# Side-chain replacements in an antibody Fv modelled against archaeal Rpo4

The target was Rpo4, a subunit of archaeal DNA-directed RNA polymerase: MAKIKRMDPITTAEARTLLEREEENLNTFQEDVLRYLRKFSKLGEEKAKELVERLEKDFNIDKYVAVQIVNIMPEDVNTLKVLLPTGLLISEDTLKKIVDVISEYREK

The starting binder was an antibody Fv, comprising heavy-chain (HC) and light-chain (LC) variable domains: VH: QVQLQESGAEVMKPGASVKISCKATGYTYDGDFMEWVKQRPGHGLEWIGEIVITEGDTYYNEKFKGKATFTADTSSNTAYMQLSSLTSEDSAVYYCARRAPGDPYWGQGTTLTVSS VL: DIELTQSPATLSVTPGDSVSLSCRASQSVRTSLHWYQQKSHESPRLLIKYVDMLESGIPSRFSGSGSGTDFTLSINSVETEDFGMYFCQQVRSNPRTFGGGTKLEIK

Structure prediction before any mutation:
């Protein structure tokens, strides 16, 4: 049994890419997970990674929260607020900027 | 820390093609977008487009479709822009820029002169 | 394409003056607007991102304001190192576009 050395969050886009690389070797459970990821993943892997890092670096958002935001891709401030942990306070002006940043990465 | 080094200045004749390179060093993470920008006196800055270095995916400003072609070599972390069918309108300084979290990094610029 | 119109084209000032540079968008870019400085023979340098967020290492005499279509870069007490070109850039939609620039020069 392998020991967990570190557990970092990844986006649904990253998880999709990891499973697609091994698609011919997946067990039944992994095939079901891949089917879900293909249906609900909203960004390509590289866009998702960049957006997570931008939220962390430009907006000082914790990585776990940033990954959650990128997985959901909220379209407005109210939806974004729902994703924030209780007690994390971010100004309305900053929330608008985050929504606008997400919009910059959204595929058309 | 991060540095973008572009290839040297070029003097070309009309109708030729040129390939400009942009090598990134000092990166501590994978997955990166490289943007290309054209600057002419009197025309300001024009965004040409972008490439995702690790995936090869490209997006071109419609104005430059057919003119510019982006490629990348992930093993050397180098992006390339080829400009085809050169005219005097293509004489400019060309920048590569890394669209990365935080402060974007810009190459030093490549001066292209197209003269008959 | 979203057009950005900067005014004035040239602004002549004495060090110590305070100035404002205008950038107007042809349609709303919300808060997806950045400001760059470019000195002679140099690459552009990001000053301000998302209207009013100062980049690390940029002096506090620089500030930004505005939203939607009208944006302002302000320099409180211009220093000799501030002379050069200033560009706004929108990143709301592709193609990303730049304003025509404002030249800040010594009077």
């Amino acid at each position: 049994m392998a020991k967990i050395k570190r557990m970092d969050p990844i986006t649904t886009a990253e998880a999709r890419t990891l499973l697609e690389r091994e698609e011919e070797n997946l067990n039944t459970f992994q095939e079901d997970v891949l089917r879900y990821l293909r249906k609900f993943s909203k960004l390509g892997e590289e866009k998702a990674k960049e957006l997570v890092e931008r939220l962390e670096k430009d907006f000082n958002i914790d990585k776990y929260v940033a990954v959650q935001i990128v997985n959901i891709m909220p379209e407005d401030v109210n939806t974004l607020k729902v994703l924030l942990p209780t007690g994390l306070l971010i100004s309305e002006d900053t929330l608008k900027k985050i929504v606008d940043v997400i919009s910059e990465y959204r595929e058309k | 820390q991060v540095q973008l080094q572009e290839s040297g200045a070029e003097v070309m004749k009309p109708g030729a093609s040129v390939k400009i390179s942009c090598k990134a060093t000092g990166y501590t993470y994978d997955g990166d977008f490289m943007e290309w920008v054209k600057q002419r006196p009197g025309h300001g800055l024009e965004w040409i487009g972008e490439i995702v270095i690790t995936e090869g995916d490209t997006y071109y400003n419609e104005k430059f479709k057919g003119k510019a072609t982006f490629t990348a070599d992930t093993s050397s972390n180098t992006a390339y822009m080829q400009l085809s069918s050169l005219t005097s309108e293509d004489s400019a300084v060309y920048y590569c820029a890394r669209r990365a979290p935080g402060d974007p990094y810009w190459g030093q610029g490549t001066t292209l002169t197209v003269s008959s | 394409d979203i057009e950005l119109t900067q005014s004035p084209a040239t602004l002549s000032v004495t060090p110590g003056d305070s100035v404002s540079l205008s950038c107007r968008a042809s349609q709303s870019v919300r808060t997806s607007l950045h400001w760059y400085q470019q000195k002679s023979h140099e690459s552009p340098r990001l000053l301000i991102k998302y209207v009013d967020m100062l980049e690390s290492g940029i002096p506090s005499r620089f500030s930004g304001s505005g939203s939607g279509t009208d944006f302002t870069l302000s320099i409180n007490s211009v220093e000799t190192e501030d002379f050069g070109m200033y560009f706004c850039q929108q990143v709301r939609s592709n193609p990303r576009t730049f304003g025509g620039g404002t030249k800040l020069e010594i009077k």

The modelled site was a highly charged, largely helical surface. The HC loops lay along the stretch from E46 to D58, while the LC covered D58, F59 and the stretch from K97 to E104. Residues are numbered sequentially along each chain, without an antibody numbering scheme. Binder residues carry the prefix HC or LC, and unprefixed residues belong to the target.

All structures and binding changes were computed, not measured, and reflect how a predictive model rated each interface. Each design was built on and compared with the best obtained up to that point, termed the template.

## 1. HC R99W

Taken on its own, HC R99W appeared to strongly disfavor predicted binding. In the template, this CDR-H3 arginine formed a salt bridge with E50, despite lying near the similarly charged R54. The variant could not be placed reliably on the target, perhaps because the bulky, neutral tryptophan offered E50 no countercharge. The starting Fv remained the template.

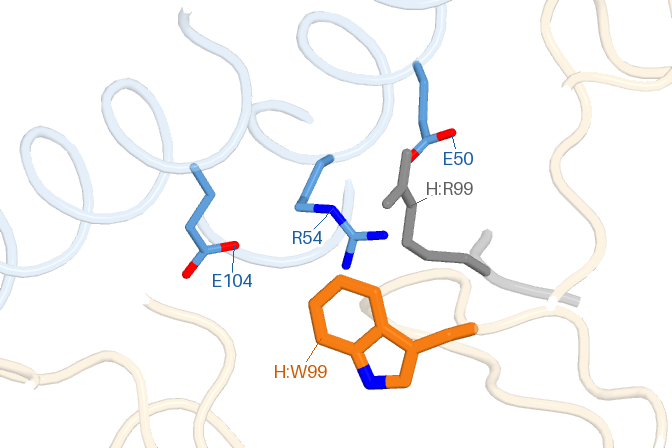
HC R99W overlaid on the template's pose near E50, R54 and E104, with the old side chain gray, the new one orange and target residues blue. Each close-up shows one of several predicted models, with close polar atoms joined by dashes; some don't hold up in repeat predictions, and the text doesn't count them.

## 2. HC T54S+P101N

One would expect HC T54S+P101N to bind much more weakly than the template. HC T54 in CDR-H2 had only grazed E46, whereas HC P101 in CDR-H3 had rested against E50, E53, R54 and K57. No dependable complex emerged, and the pair was discarded. The proline's broader contact made its loss the likelier cause, although the two effects were not separated.

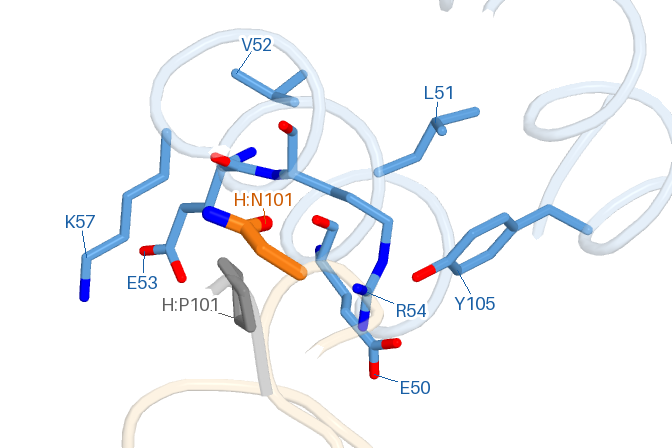
HC P101N overlaid on the template's pose, with E50, E53, R54 and K57.

## 3. HC P101T

The single replacement HC P101T was predicted to hurt binding severely. It gave no credible binding mode and was dropped, showing that a change here could be sufficient to explain design 2. Proline restricts the backbone and presents a compact nonpolar ring, and the polar threonine probably reproduced neither feature against the target helix.

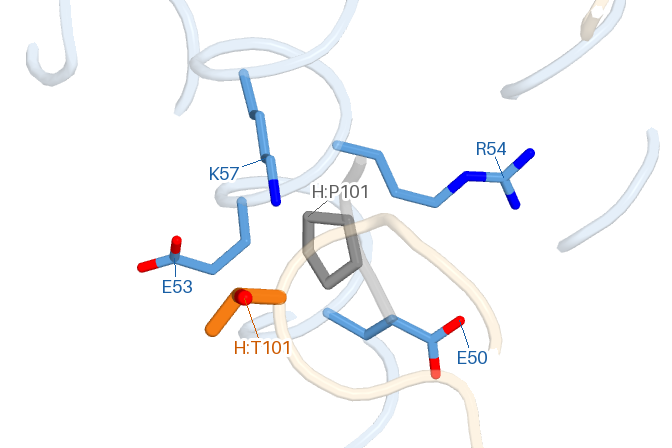
HC P101T beside E50, E53, R54 and K57.

## 4. HC D30G + LC S32D

For HC D30G + LC S32D, predicted affinity fell far below that of the template. HC D30 in CDR-H1 had been marginal to E46 and K49, while LC S32 in CDR-L1 had hydrogen-bonded to E104. The variant's placement was uncertain, and neither replacement was kept. An aspartate facing E104 may have turned a hydrogen bond into repulsion, though the glycine could also have contributed.

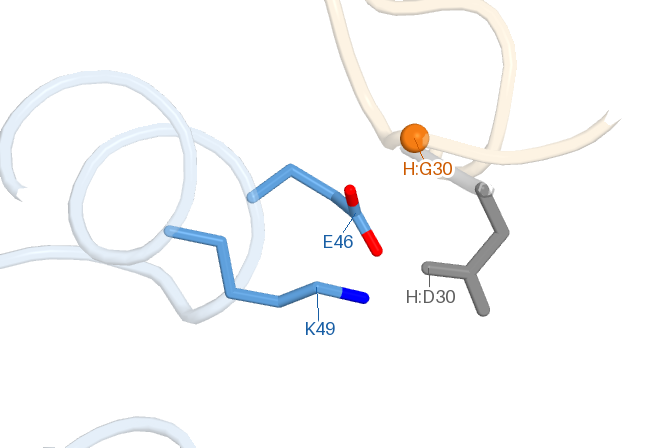
HC D30G overlaid on the template's pose, with E46 and K49.

## 5. HC T54P + LC T31W

With HC T54P + LC T31W, the complex was expected to form far less readily. LC T31 in CDR-L1 had lain against K97 and hydrogen-bonded to D100 through both backbone and side chain. With no reliable structure available, the cause could only be inferred: tryptophan may have crowded this site, or proline may have distorted CDR-H2 near E46. The template was unchanged.

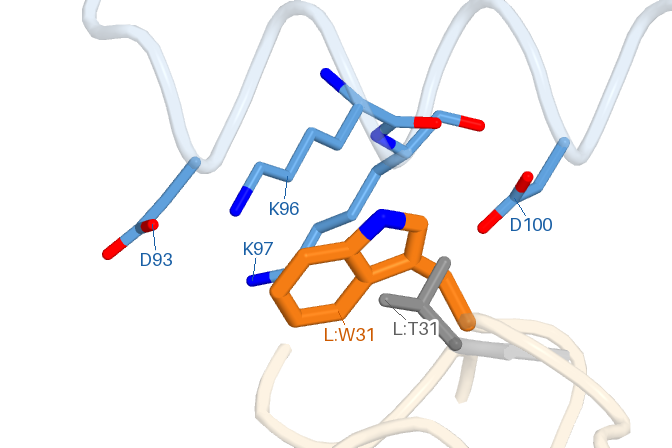
LC T31W overlaid on the template's pose, with D93, K96, K97 and D100.

## 6. HC P101R+G102Y

Taken together, HC P101R+G102Y appeared highly unfavorable to predicted binding. Two compact CDR-H3 residues, the proline against the helix and the glycine whose backbone hydrogen-bonded to D58, gave way to large ones. The model found no convincing arrangement, and the pair was set aside. Crowding was a plausible cause, as was placing arginine near R54 and K57.

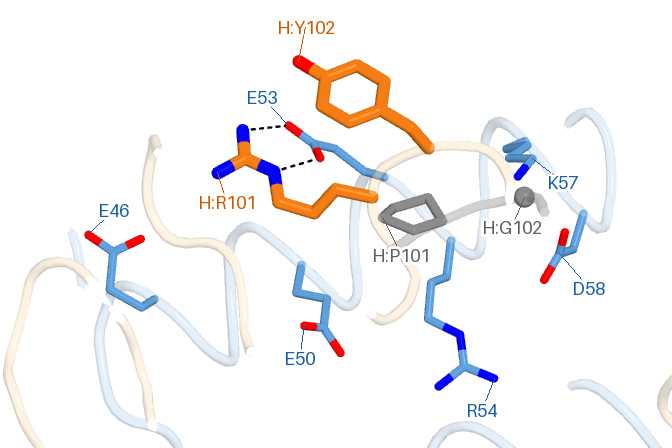
HC P101R+G102Y with E50, E53, R54, K57 and D58.

## 7. LC T31R

The LC T31R variant would be expected to bind far more weakly than the template. Although arginine might in principle pair with D100, no trustworthy pose was obtained, and the replacement was rejected. Together with design 5, this suggested that the position needed a small hydrogen-bonding side chain. The positive charge may also have been unwelcome beside K97.

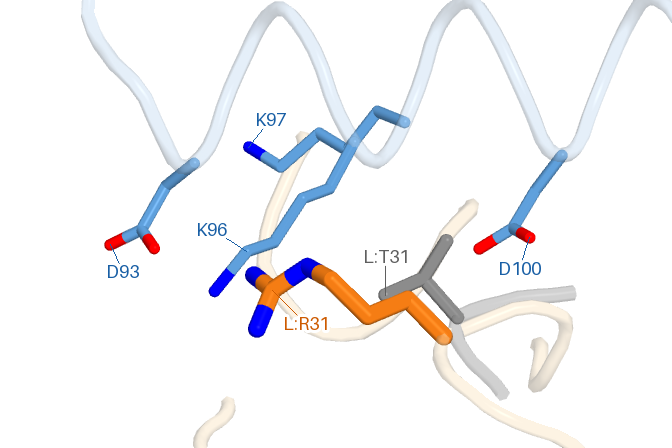
LC T31R among D93, K96, K97 and D100.

## 8. HC A100R+P101I

The next pair, HC A100R+P101I, hurt predicted binding and was not adopted. HC A100 had brushed R54, and the arginine merely brushed E53. The isoleucine packed against E53 alone, giving up the proline's contacts with E50, R54 and K57, and the hydrogen bond from HC G102 to D58 disappeared. In this pairing, a nonpolar side chain seemed unable to substitute for proline's shape.

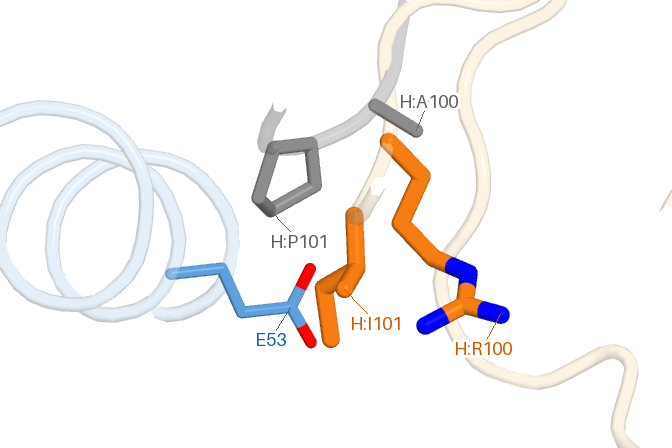
HC A100R+P101I beside E53, with the template overlaid on the variant's pose.

## 9. LC R30G+Y50L

For LC R30G+Y50L, predicted affinity improved over the template. In CDR-L2, leucine preserved the tyrosine's packing against F59, K97 and V101, a largely nonpolar patch suited to an aliphatic side chain. In CDR-L1, glycine surrendered the salt bridge of LC R30 with D100, but LC R92 in CDR-L3 took over that pairing and released its hydrogen bond to S103.

HC R99 also lost its close approach to R54, while HC G102 lost its hydrogen bond to D58. These offsetting changes did not clearly explain the gain or assign it to either replacement. This design became the template.

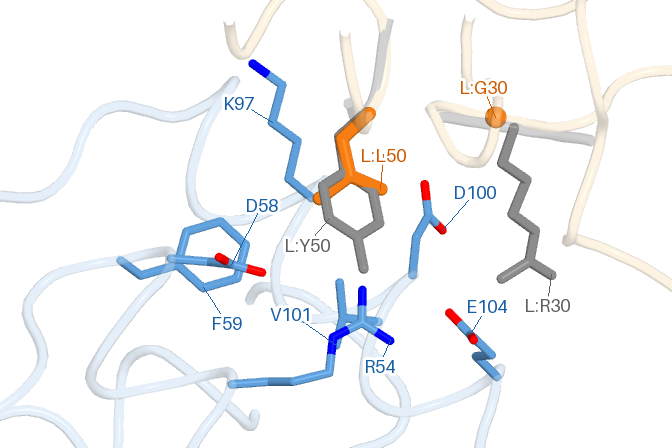
LC R30G+Y50L with F59, K97, D100 and V101.

## 10. HC F33I+G102P

With HC F33I+G102P, the complex was predicted to form more readily. In CDR-H1, isoleucine kept the phenylalanine's contact with K47 but not with the target's E50. The new proline, like the glycine, only skimmed K57 and D58. In CDR-H2, HC E50 gained a salt bridge with K47, and HC V52 settled against E46. Removing the aromatic ring may have allowed this closer approach, or proline may have stiffened CDR-H3. Both replacements were carried forward.

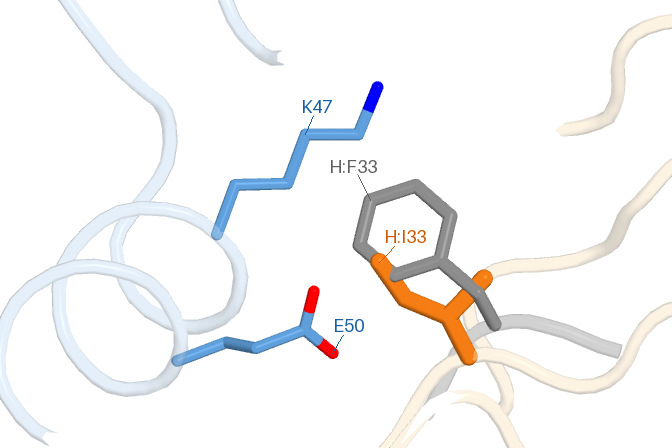
HC F33I beside the target's K47 and E50.

## 11. HC Y59I

By itself, HC Y59I appeared to favor binding in the model. The CDR-H2 tyrosine had made no consistent target contact, whereas isoleucine packed against K108, presumably along its aliphatic stem. LC N94 in CDR-L3 also engaged this terminal loop, packing on E107 and forming hydrogen bonds to E107 through its own backbone and to the backbone of K108. The smaller side chain may have made room for the target's tail. The replacement joined the template.

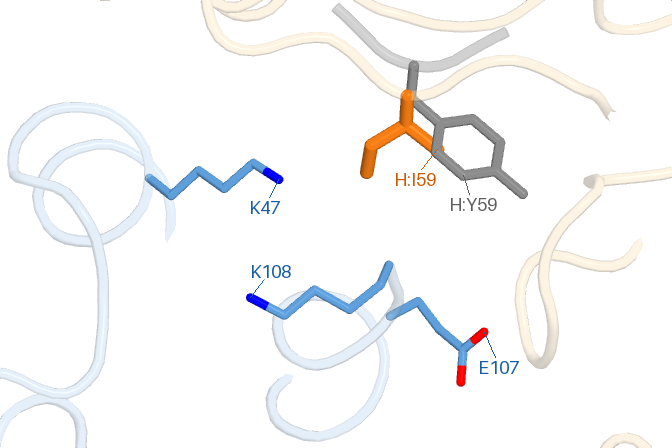
HC Y59I with K47, E107 and K108.

## 12. HC V52S + LC R92N

One would expect HC V52S + LC R92N to bind much less tightly than the template. The pair removed both the valine that packed on E46 and the arginine that had inherited the D100 salt bridge. Short, neutral polar residues were probably poor substitutes in either role, but the variant's pose was too uncertain to distinguish their effects. Neither was retained.

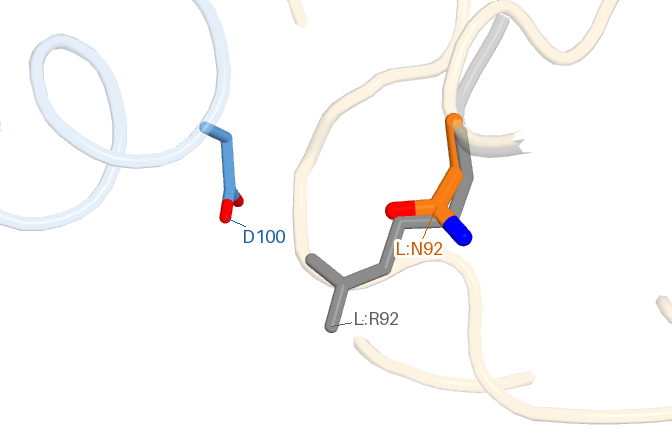
LC R92N overlaid on the template's pose beside D100.

## 13. HC D30T+G31N

The CDR-H1 pair HC D30T+G31N left predicted binding essentially unchanged. Threonine removed the aspartate's like-charge approach to E46 but made no lasting contact itself. Asparagine grazed E46, as glycine had, and also E50. This edge of the interface seemed to tolerate neutral polar residues without benefiting from them, and the template stood.

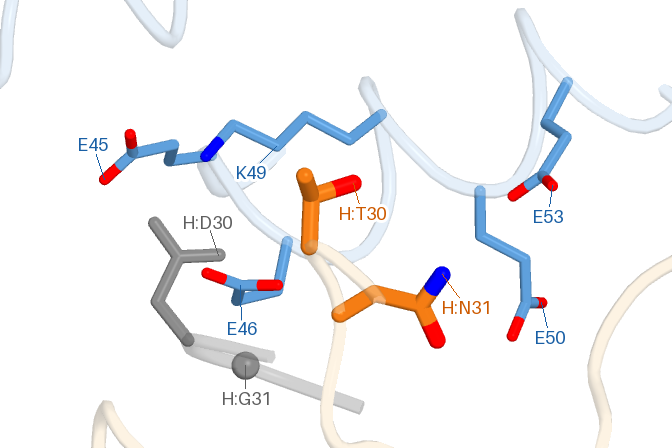
HC D30T+G31N near E45, E46, K49, E50 and E53.

## 14. HC E55K

For HC E55K, predicted affinity was lower than that of the template. Reversing this CDR-H2 charge might have seemed attractive beside the acidic E45 and E46, but the glutamate had hydrogen-bonded to the backbone of both. Lysine, which cannot accept such bonds, kept only the packing on E46. HC T54 gained a hydrogen bond to E46, yet LC N94 lost its contacts with E107 and K108. Backbone recognition apparently outweighed charge matching, and the glutamate was kept.

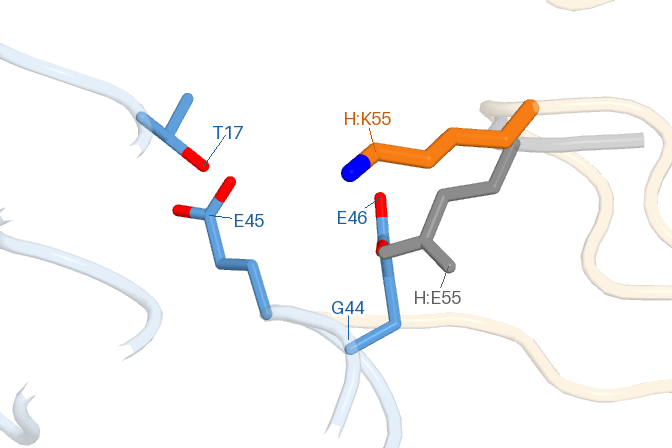
HC E55K with T17, G44, E45 and E46.

## 15. HC G31E + LC D52N

With HC G31E + LC D52N, the complex was expected to form much less readily. The new glutamate bridged to K49 but also came close to the acidic E46 and E53. In CDR-L2, asparagine reduced the salt bridge with K97 to a hydrogen bond, and LC N94 lost its bond to the K108 backbone. Added repulsion, weaker charge pairing or both could have been responsible. The pair was discarded.

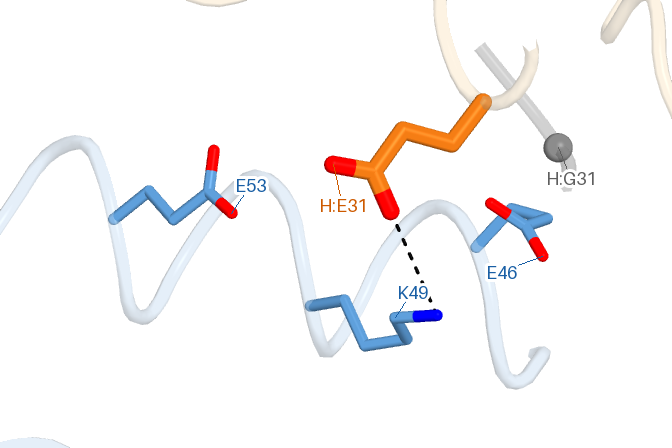
HC G31E among E46, K49 and E53.

## 16. HC V52P + LC S32H

In combination, HC V52P + LC S32H appeared to strongly disfavor predicted binding. The valine had packed on E46, while the serine by now made only slight contact with D100. No well-defined complex resulted, and the template was retained. Proline may have disturbed CDR-H2, or histidine may have been too large for its site. Neither position was ever varied alone.

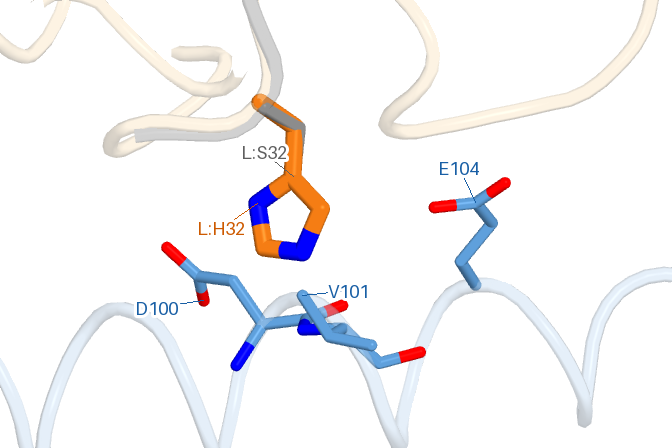
LC S32H overlaid on the template's pose, with D100, V101 and E104.

## The resulting interface

Design 11 was the best overall, combining HC F33I+Y59I+G102P with LC R30G+Y50L. Its interface was modelled with confidence, and its predicted binding was far better than that of the starting Fv.

Its sequence was: VH: QVQLQESGAEVMKPGASVKISCKATGYTYDGDIMEWVKQRPGHGLEWIGEIVITEGDTIYNEKFKGKATFTADTSSNTAYMQLSSLTSEDSAVYYCARRAPPDPYWGQGTTLTVSS VL: DIELTQSPATLSVTPGDSVSLSCRASQSVGTSLHWYQQKSHESPRLLIKLVDMLESGIPSRFSGSGSGTDFTLSINSVETEDFGMYFCQQVRSNPRTFGGGTKLEIK

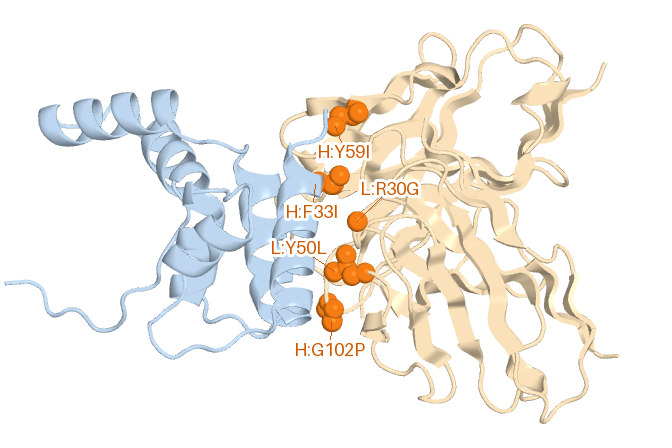
The whole final complex, with the target pale blue, the binder pale orange and side chains differing from the start shown as orange spheres.

The predictions favored a binder with well-placed countercharges: HC R99 for E50, HC E50 for K47, LC K49 for D58, LC D52 for K97, LC R92 for D100 and LC R96 for E104. Single replacements gave the clearest support for arginine at HC 99, proline at HC 101 against E53, R54 and K57, a small hydrogen-bonding threonine at LC 31 beside D100, and glutamate at HC 55 for the E45 and E46 backbone.

For packing, the predictions favored aliphatic residues over the original aromatics at HC 33 against K47, LC 50 against K97 and V101, and HC 59 against K108, although only the last was tested alone. HC V52 on E46, LC M53 on F59 and LC N94 on the terminal loop added further contact. The changes to avoid were bulky residues at LC 31 or HC 99, loss of HC P101, and charge reversal at the expense of backbone hydrogen bonds. Less certainly, the predictions also argued against new acidic side chains beside E46, E53 or E104.